Our target is an NAD(P)H-dependent oxidoreductase from Pseudomonadota, with this sequence: MQALIVVAHPDQGSFTHAAAGEVARAIVEAGHQVERVDLCEEGFDPRFGAADLALFRSGAALPDDVLAEQRRLDRADALVLVYPIYWWSFPAILKGWIDRVFTSGWAYAERPDGSLEKKLGHLDVHLLAVGGANLRTFARHGYFAAMRTQIDHGIFDYVGAPVRSSELLLHPEAGFPDTALATARRIGQQVFA

We start from this 88-residue minibinder: SKKNLTPEQKKELAEDIVVLFIMLQEAAESEREQGIPFEHTYNQALAQFKELLDELMAAEGGKEALEAALAARGPEVTRRFYEFVRAQ

Modelled complex:
Amino acid sequence: MQALIVVAHPDQGSFTHAAAGEVARAIVEAGHQVERVDLCEEGFDPRFGAADLALFRSGAALPDDVLAEQRRLDRADALVLVYPIYWWSFPAILKGWIDRVFTSGWAYAERPDGSLEKKLGHLDVHLLAVGGANLRTFARHGYFAAMRTQIDHGIFDYVGAPVRSSELLLHPEAGFPDTALATARRIGQQVFA
Amino acid sequence: SKKNLTPEQKKELAEDIVVLFIMLQEAAESEREQGIPFEHTYNQALAQFKELLDELMAAEGGKEALEAALAARGPEVTRRFYEFVRAQ
């Protein structure tokens, strides 16, 4: 089976990239394939522009970069997102990747009766969110629940892609970085278990 | 050895314990409803909850501070909190 690992951190020496490396290594050691995408290094354009809007409104041709990303996802049985938490959410480049890539007709569709067809039910999702704030901050302000609503439910459940793992990997937590890297490895071992 | 925390420190610690409990309940409910396991995040929150609870209970006046923070959340949160602690 094949996993797509998408990493959204500008520093390749970051913990975010190290965690993605642990996931990738564990998948390969289990006998499966990995395709890695570094959105920052590739310079993915996150801006929803006129071409994206034309596609949304009138079914214009897919932009070439959007089509390329959809082809990466079409080859994958699982999607792993490894990202820094910016302002209690996705960094802009990852949010823009979702905005532009998860198009009508590919990720979801409206049935003739007006109901929602969820088209990504074959794609297992694993979310590894890396942050600098402690758990108390997430608890005090409802950020844990807010991220689950906006991301786990509002994106992936909406398109039918089942979320199999969703973890906060936080620098202030006990045993960091070793416990967080062990969790990334365990998730990688479980992706196709 | 008991610790002498200020009234402000005890209040803050009690509030943090209660919000960590609420987060633990949110994670458990989401696993029941959506099947999403939060194993690492849940275990980290649980460990911090236990550490803070132990610290507060060792302090003079700590039990009273916890009871005040729970009372502010109402009787249902209070009842579920003690059921949760007893089950640990």

Every structure and every effect on binding here is a computed prediction, not a measurement.

The first candidate changes aspartate 16 to phenylalanine, in the binder's first helix. The aspartate forms salt bridges with the target's Arg136 and Arg140. If this edit were made, binding would probably be severely compromised. The ring still rests against Arg136, but the salt bridges are gone, which suggests that these arginines need a negative partner. We keep the aspartate.

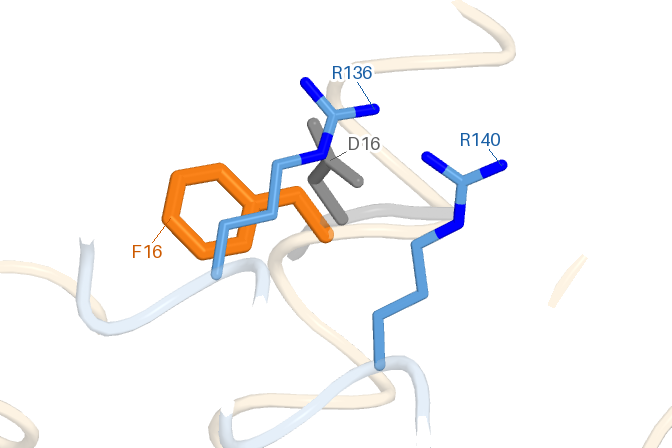
Aspartate 16 to phenylalanine, with the old side chain in gray, the new one in orange, and target residues Arg136 and Arg140 in blue. Each close-up shows one of several predicted models, with close polar atoms joined by dashes; the text goes by what most predictions agree on, which may be fewer bonds.

One turn along, we change valine 19 to alanine. The valine touches the target's Ala139 and Arg140. The predicted consequence for complex formation is a gain. Alanine keeps the contact with Ala139, while binder Leu20 also reaches that residue and binder Glu12 pairs with Arg140. Perhaps the smaller side chain lets the helix settle closer. This becomes the parent sequence, on which we build.

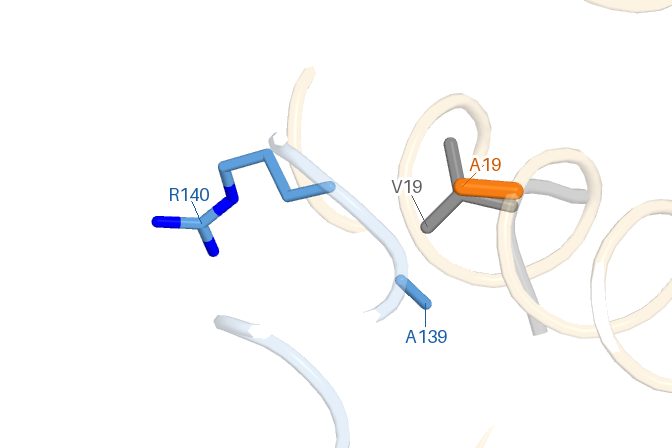
Valine 19 to alanine, beside target Ala139 and Arg140.

Next comes methionine 23 to asparagine, in the same helix. The methionine lies across the target's Leu135, Ala139 and Phe144. The modelled effect on binding is strongly unfavorable. Of these, asparagine reaches only Ala139, and it is probably too short and polar to cover this hydrophobic patch. Methionine stays.

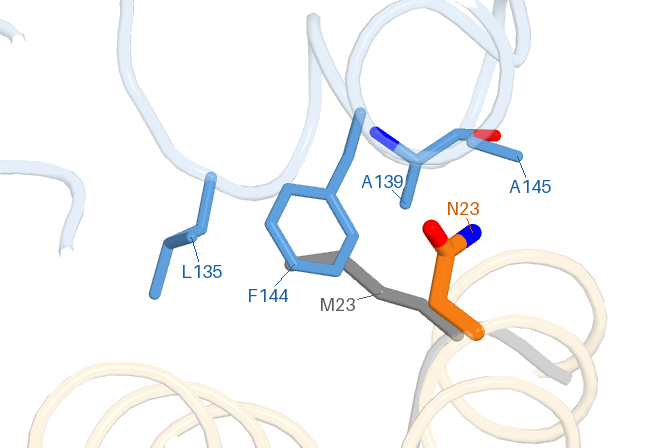
Methionine 23 to asparagine, with target Leu135, Ala139, Phe144 and Ala145.

Another turn along, we change alanine 27 to tyrosine, where the alanine meets target Phe144. As a result, some predicted affinity is lost. Tyrosine still touches Phe144, but binder Thr41 loses that contact and binder Met23 leaves target Leu135. The large ring seems to crowd its neighbors, and we retain alanine.

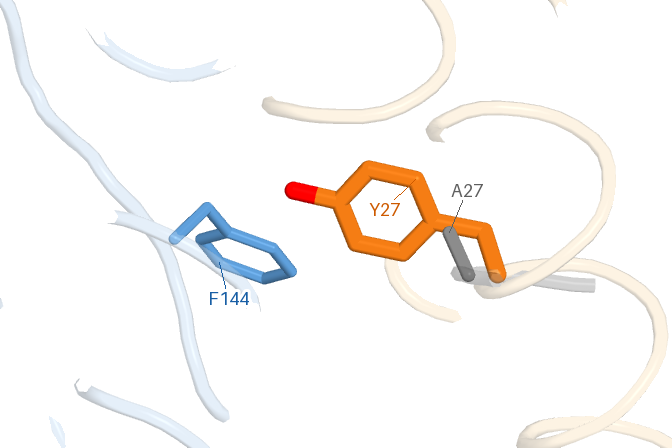
Alanine 27 to tyrosine, next to target Phe144.

Now consider phenylalanine 38 to tyrosine, in the loop after the binder's first helix. The phenylalanine sits against the target's Phe144, Arg148 and Ser166. Computed binding is about level with the parent sequence. Tyrosine preserves those contacts and adds a hydrogen bond to target Asp152, which may only repay the cost of taking its hydroxyl out of water. The edit is not carried forward.

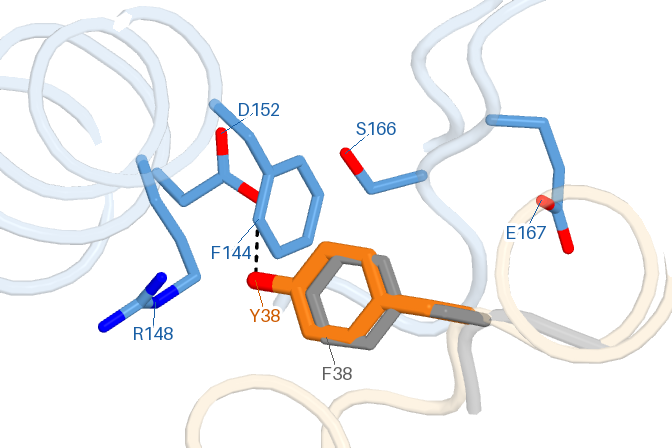
Phenylalanine 38 to tyrosine, among target Phe144, Arg148, Asp152 and Ser166.

This candidate combines leucine 20 to phenylalanine with alanine 27 to tryptophan, both in the first helix. The leucine touches target Ala139, and the alanine target Phe144. With both edits, binding would probably be much weaker. The new Phe20 spans target Leu135, Arg136 and Ala139, and the tryptophan meets Phe144, but binder Met23 loses Leu135 and Phe144. Added bulk may displace the methionine, though we cannot assign that to either ring alone. Neither edit is kept.

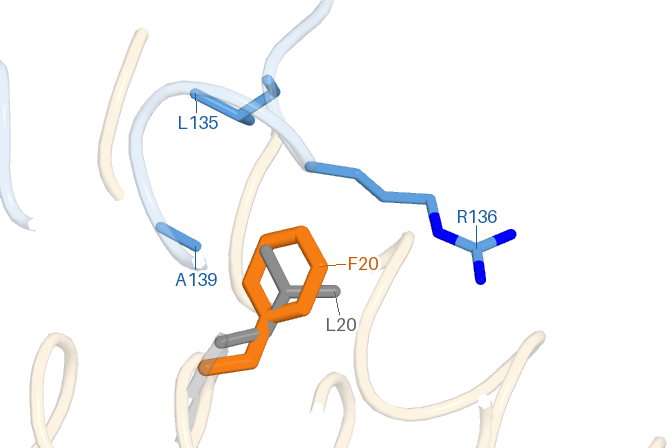
Leucine 20 to phenylalanine, with target Leu135, Arg136 and Ala139.

We then change leucine 20 to lysine, again replacing a side chain that rests on target Ala139. The predicted effect is highly unfavorable. Lysine only grazes the target's Leu135, Arg136 and Ala139. A positive charge probably suits neither the nonpolar surface nor the nearby arginine, so leucine remains.

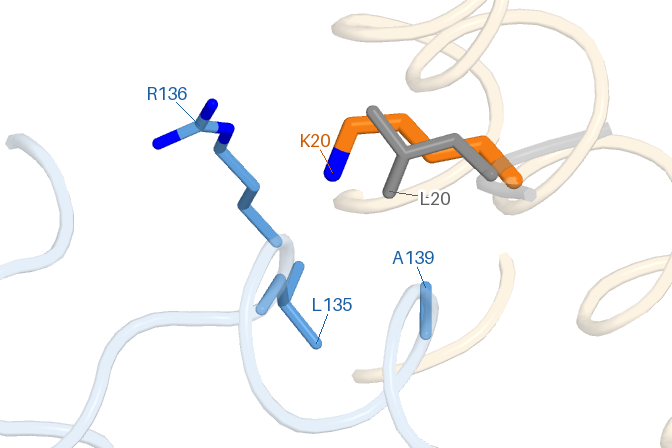
Leucine 20 to lysine, near target Leu135, Arg136 and Ala139.

Next we pair phenylalanine 38 to valine with leucine 52 to phenylalanine. The loop phenylalanine contacts target Phe144, Arg148 and Ser166, while the leucine, in the second helix, contacts target Arg136. As a result of these edits, expected affinity falls sharply. Valine holds on to Phe144 alone, and the new ring at 52 still meets Arg136. Lost packing at the loop is a plausible cause, but the edits are not tested separately. We drop both.

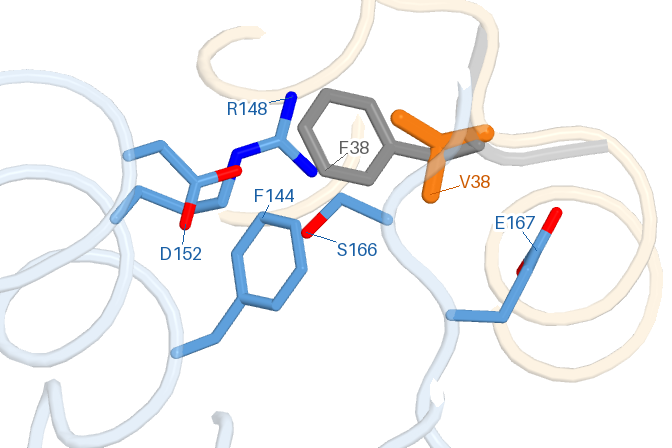
Phenylalanine 38 to valine, among target Phe144, Arg148, Asp152 and Ser166.

At the end of the first helix, we try glutamine 34 to threonine. The glutamine only brushes target His153. Predicted binding is essentially flat against the parent sequence. Threonine makes no lasting contact with the target, so this position seems to contribute little. The parent sequence stands.

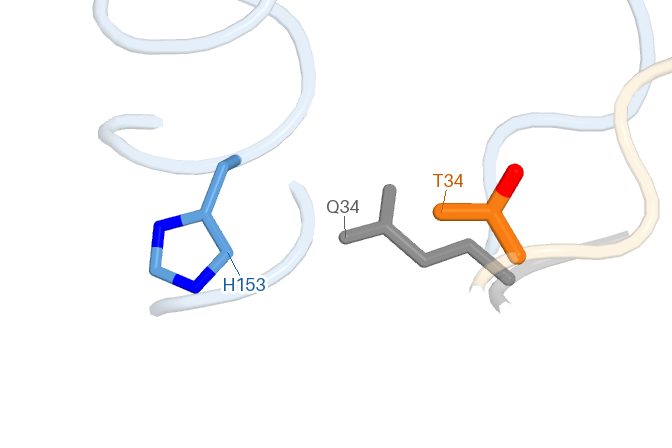
Glutamine 34 to threonine, near target His153.

Here we combine aspartate 16 to tryptophan with methionine 23 to tyrosine. The aspartate pairs with target Arg136 and Arg140, and the methionine covers target Leu135, Ala139 and Phe144. Were these edits made, binding would probably suffer greatly. Tryptophan leans on Arg136 without the salt bridges, and tyrosine keeps Ala139 and Phe144 but misses Leu135. Both losses echo the earlier single edits at these positions, and either could matter. We keep neither edit.

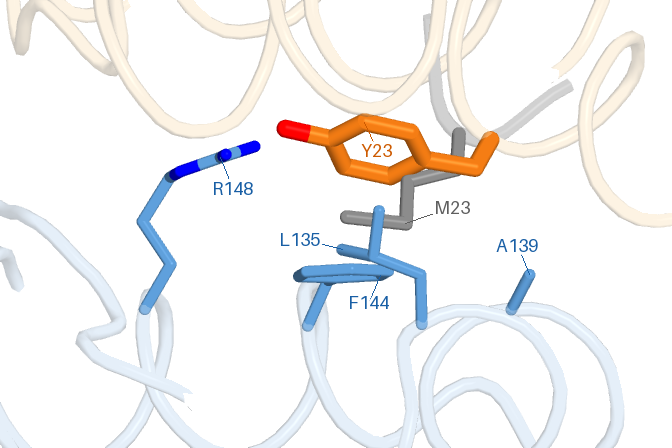
Methionine 23 to tyrosine, with target Leu135, Ala139, Phe144 and Arg148.

The next candidate carries alanine 28 to glutamate and glutamine 48 to valine. The alanine, in the first helix, has no stable target contact. The glutamine, in the second, lies against target Arg136 and hydrogen-bonds to its backbone. For complex formation, the prediction is a gain. Glutamate also stays clear of the target, and valine only skims target Leu135 and Arg136. These contacts do not explain the result, and neither edit can take sole credit. Both enter the parent sequence.

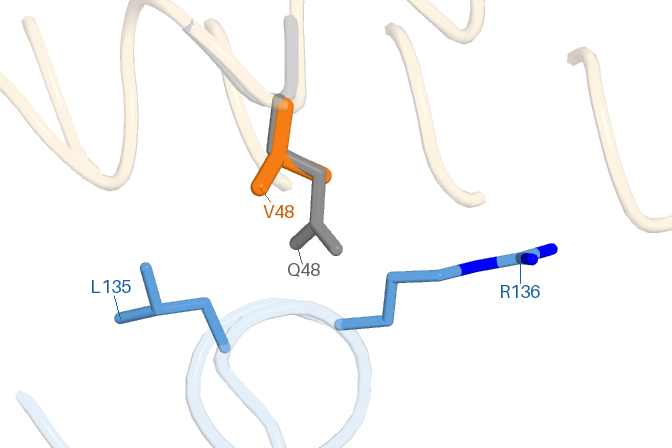
Glutamine 48 to valine, beside target Leu135 and Arg136.

Early in the first helix, we change leucine 13 to aspartate. The leucine makes only glancing contact with target Arg136. The computed effect on binding is roughly nil. Aspartate forms a salt bridge with that arginine, but may add little because binder Asp16 already pairs with it. We leave the leucine in place.

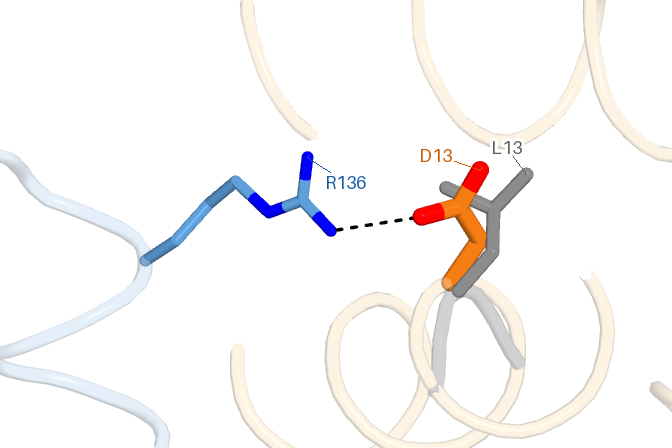
Leucine 13 to aspartate, next to target Arg136.

Now take glutamate 12 to arginine together with alanine 27 to threonine, both in the first helix. The glutamate forms a salt bridge with target Arg140, and the alanine touches target Phe144. With these edits, predicted affinity is lost. The new arginine puts a positive charge near Arg140, threonine scarcely reaches target Phe144 and Arg148, and binder Phe38 loses Phe144. Repulsion and disturbed packing could each contribute. Both edits are set aside.

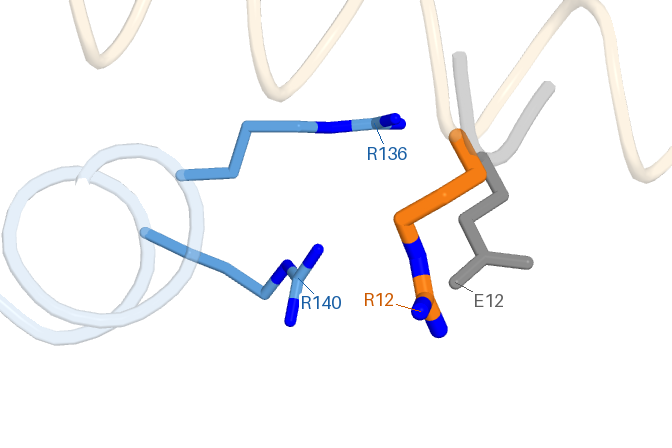
Glutamate 12 to arginine, with target Arg136 and Arg140.

Back in the loop, we change proline 37 to serine. The proline has just a marginal contact with target Arg164. Modelled binding is up on the parent sequence. The serine's backbone hydrogen-bonds to the backbones of target Arg164 and Ser166. Proline is rigid and lacks an amide hydrogen, so replacing it probably helps the loop pair with the edge of the target's strand. Serine joins the parent sequence.

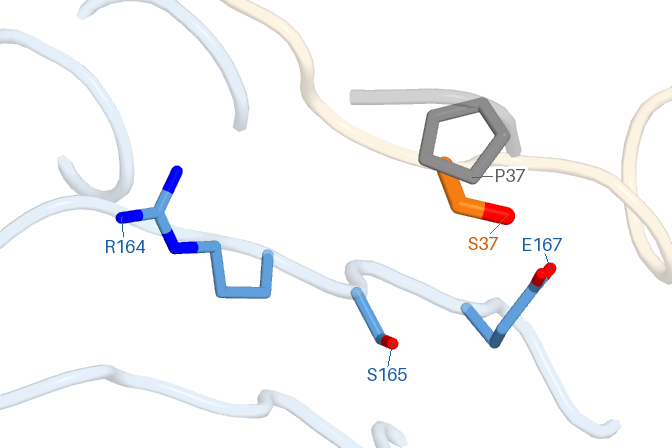
Proline 37 to serine, alongside target Arg164, Ser165 and Glu167.

We then combine leucine 13 to tyrosine with serine 37 to glutamine. The leucine lightly touches target Arg136, and the serine makes those backbone bonds to target Arg164 and Ser166. Predicted binding is about even with the parent sequence. Tyrosine likewise only brushes Arg136, and glutamine keeps the same bonds, consistent with the backbone mattering more than the side chain at 37. Neither edit is adopted.

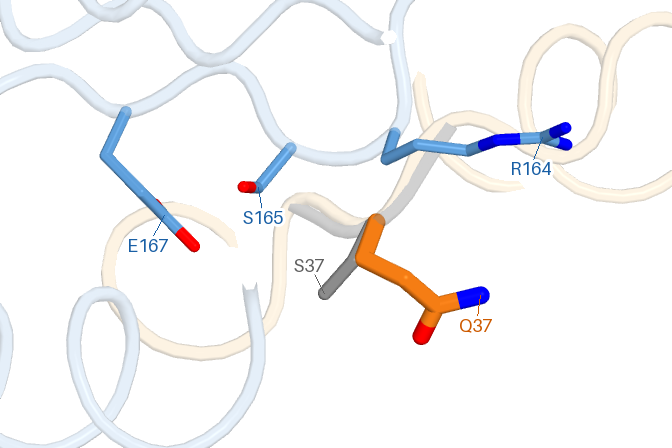
Serine 37 to glutamine, alongside target Arg164, Ser165 and Glu167.

The best design overall therefore carries valine 19 to alanine, alanine 28 to glutamate, proline 37 to serine and glutamine 48 to valine. Its interface is modelled with confidence, and it is predicted to bind far better than the starting design. Here is its sequence: SKKNLTPEQKKELAEDIVALFIMLQEAEESEREQGISFEHTYNQALAVFKELLDELMAAEGGKEALEAALAARGPEVTRRFYEFVRAQ

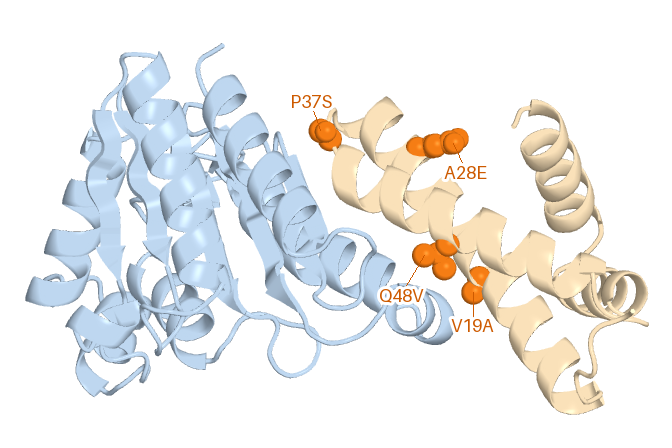
The whole final complex, with the target in pale blue, the binder in pale orange, and side chains that differ from the start as orange spheres.

So what does this target want from a binder? Opposite its Arg136 and Arg140, the predictions favor acidic side chains, most clearly binder Asp16 and probably Glu12. A further acid at 13 adds little. Over the target's Leu135, Ala139 and Phe144, they favor a closely fitted nonpolar face on the binder: small alanines at 19 and 27, leucine at 20 and methionine at 23.

In the binder's loop, they favor an aromatic ring at 38 and a residue at 37 whose backbone can donate a hydrogen bond. Binder Glu39, His40 and Thr41 continue the hydrogen bonding at target Glu167, and binder Gln44 bonds to the backbone of target Ala174, although no candidate tests these positions.

The predictions argue against losing the acid at binder position 16, bringing positive charge near the target's Arg136 or Arg140, placing a short polar residue at 23, or crowding the first helix's contact face with large rings.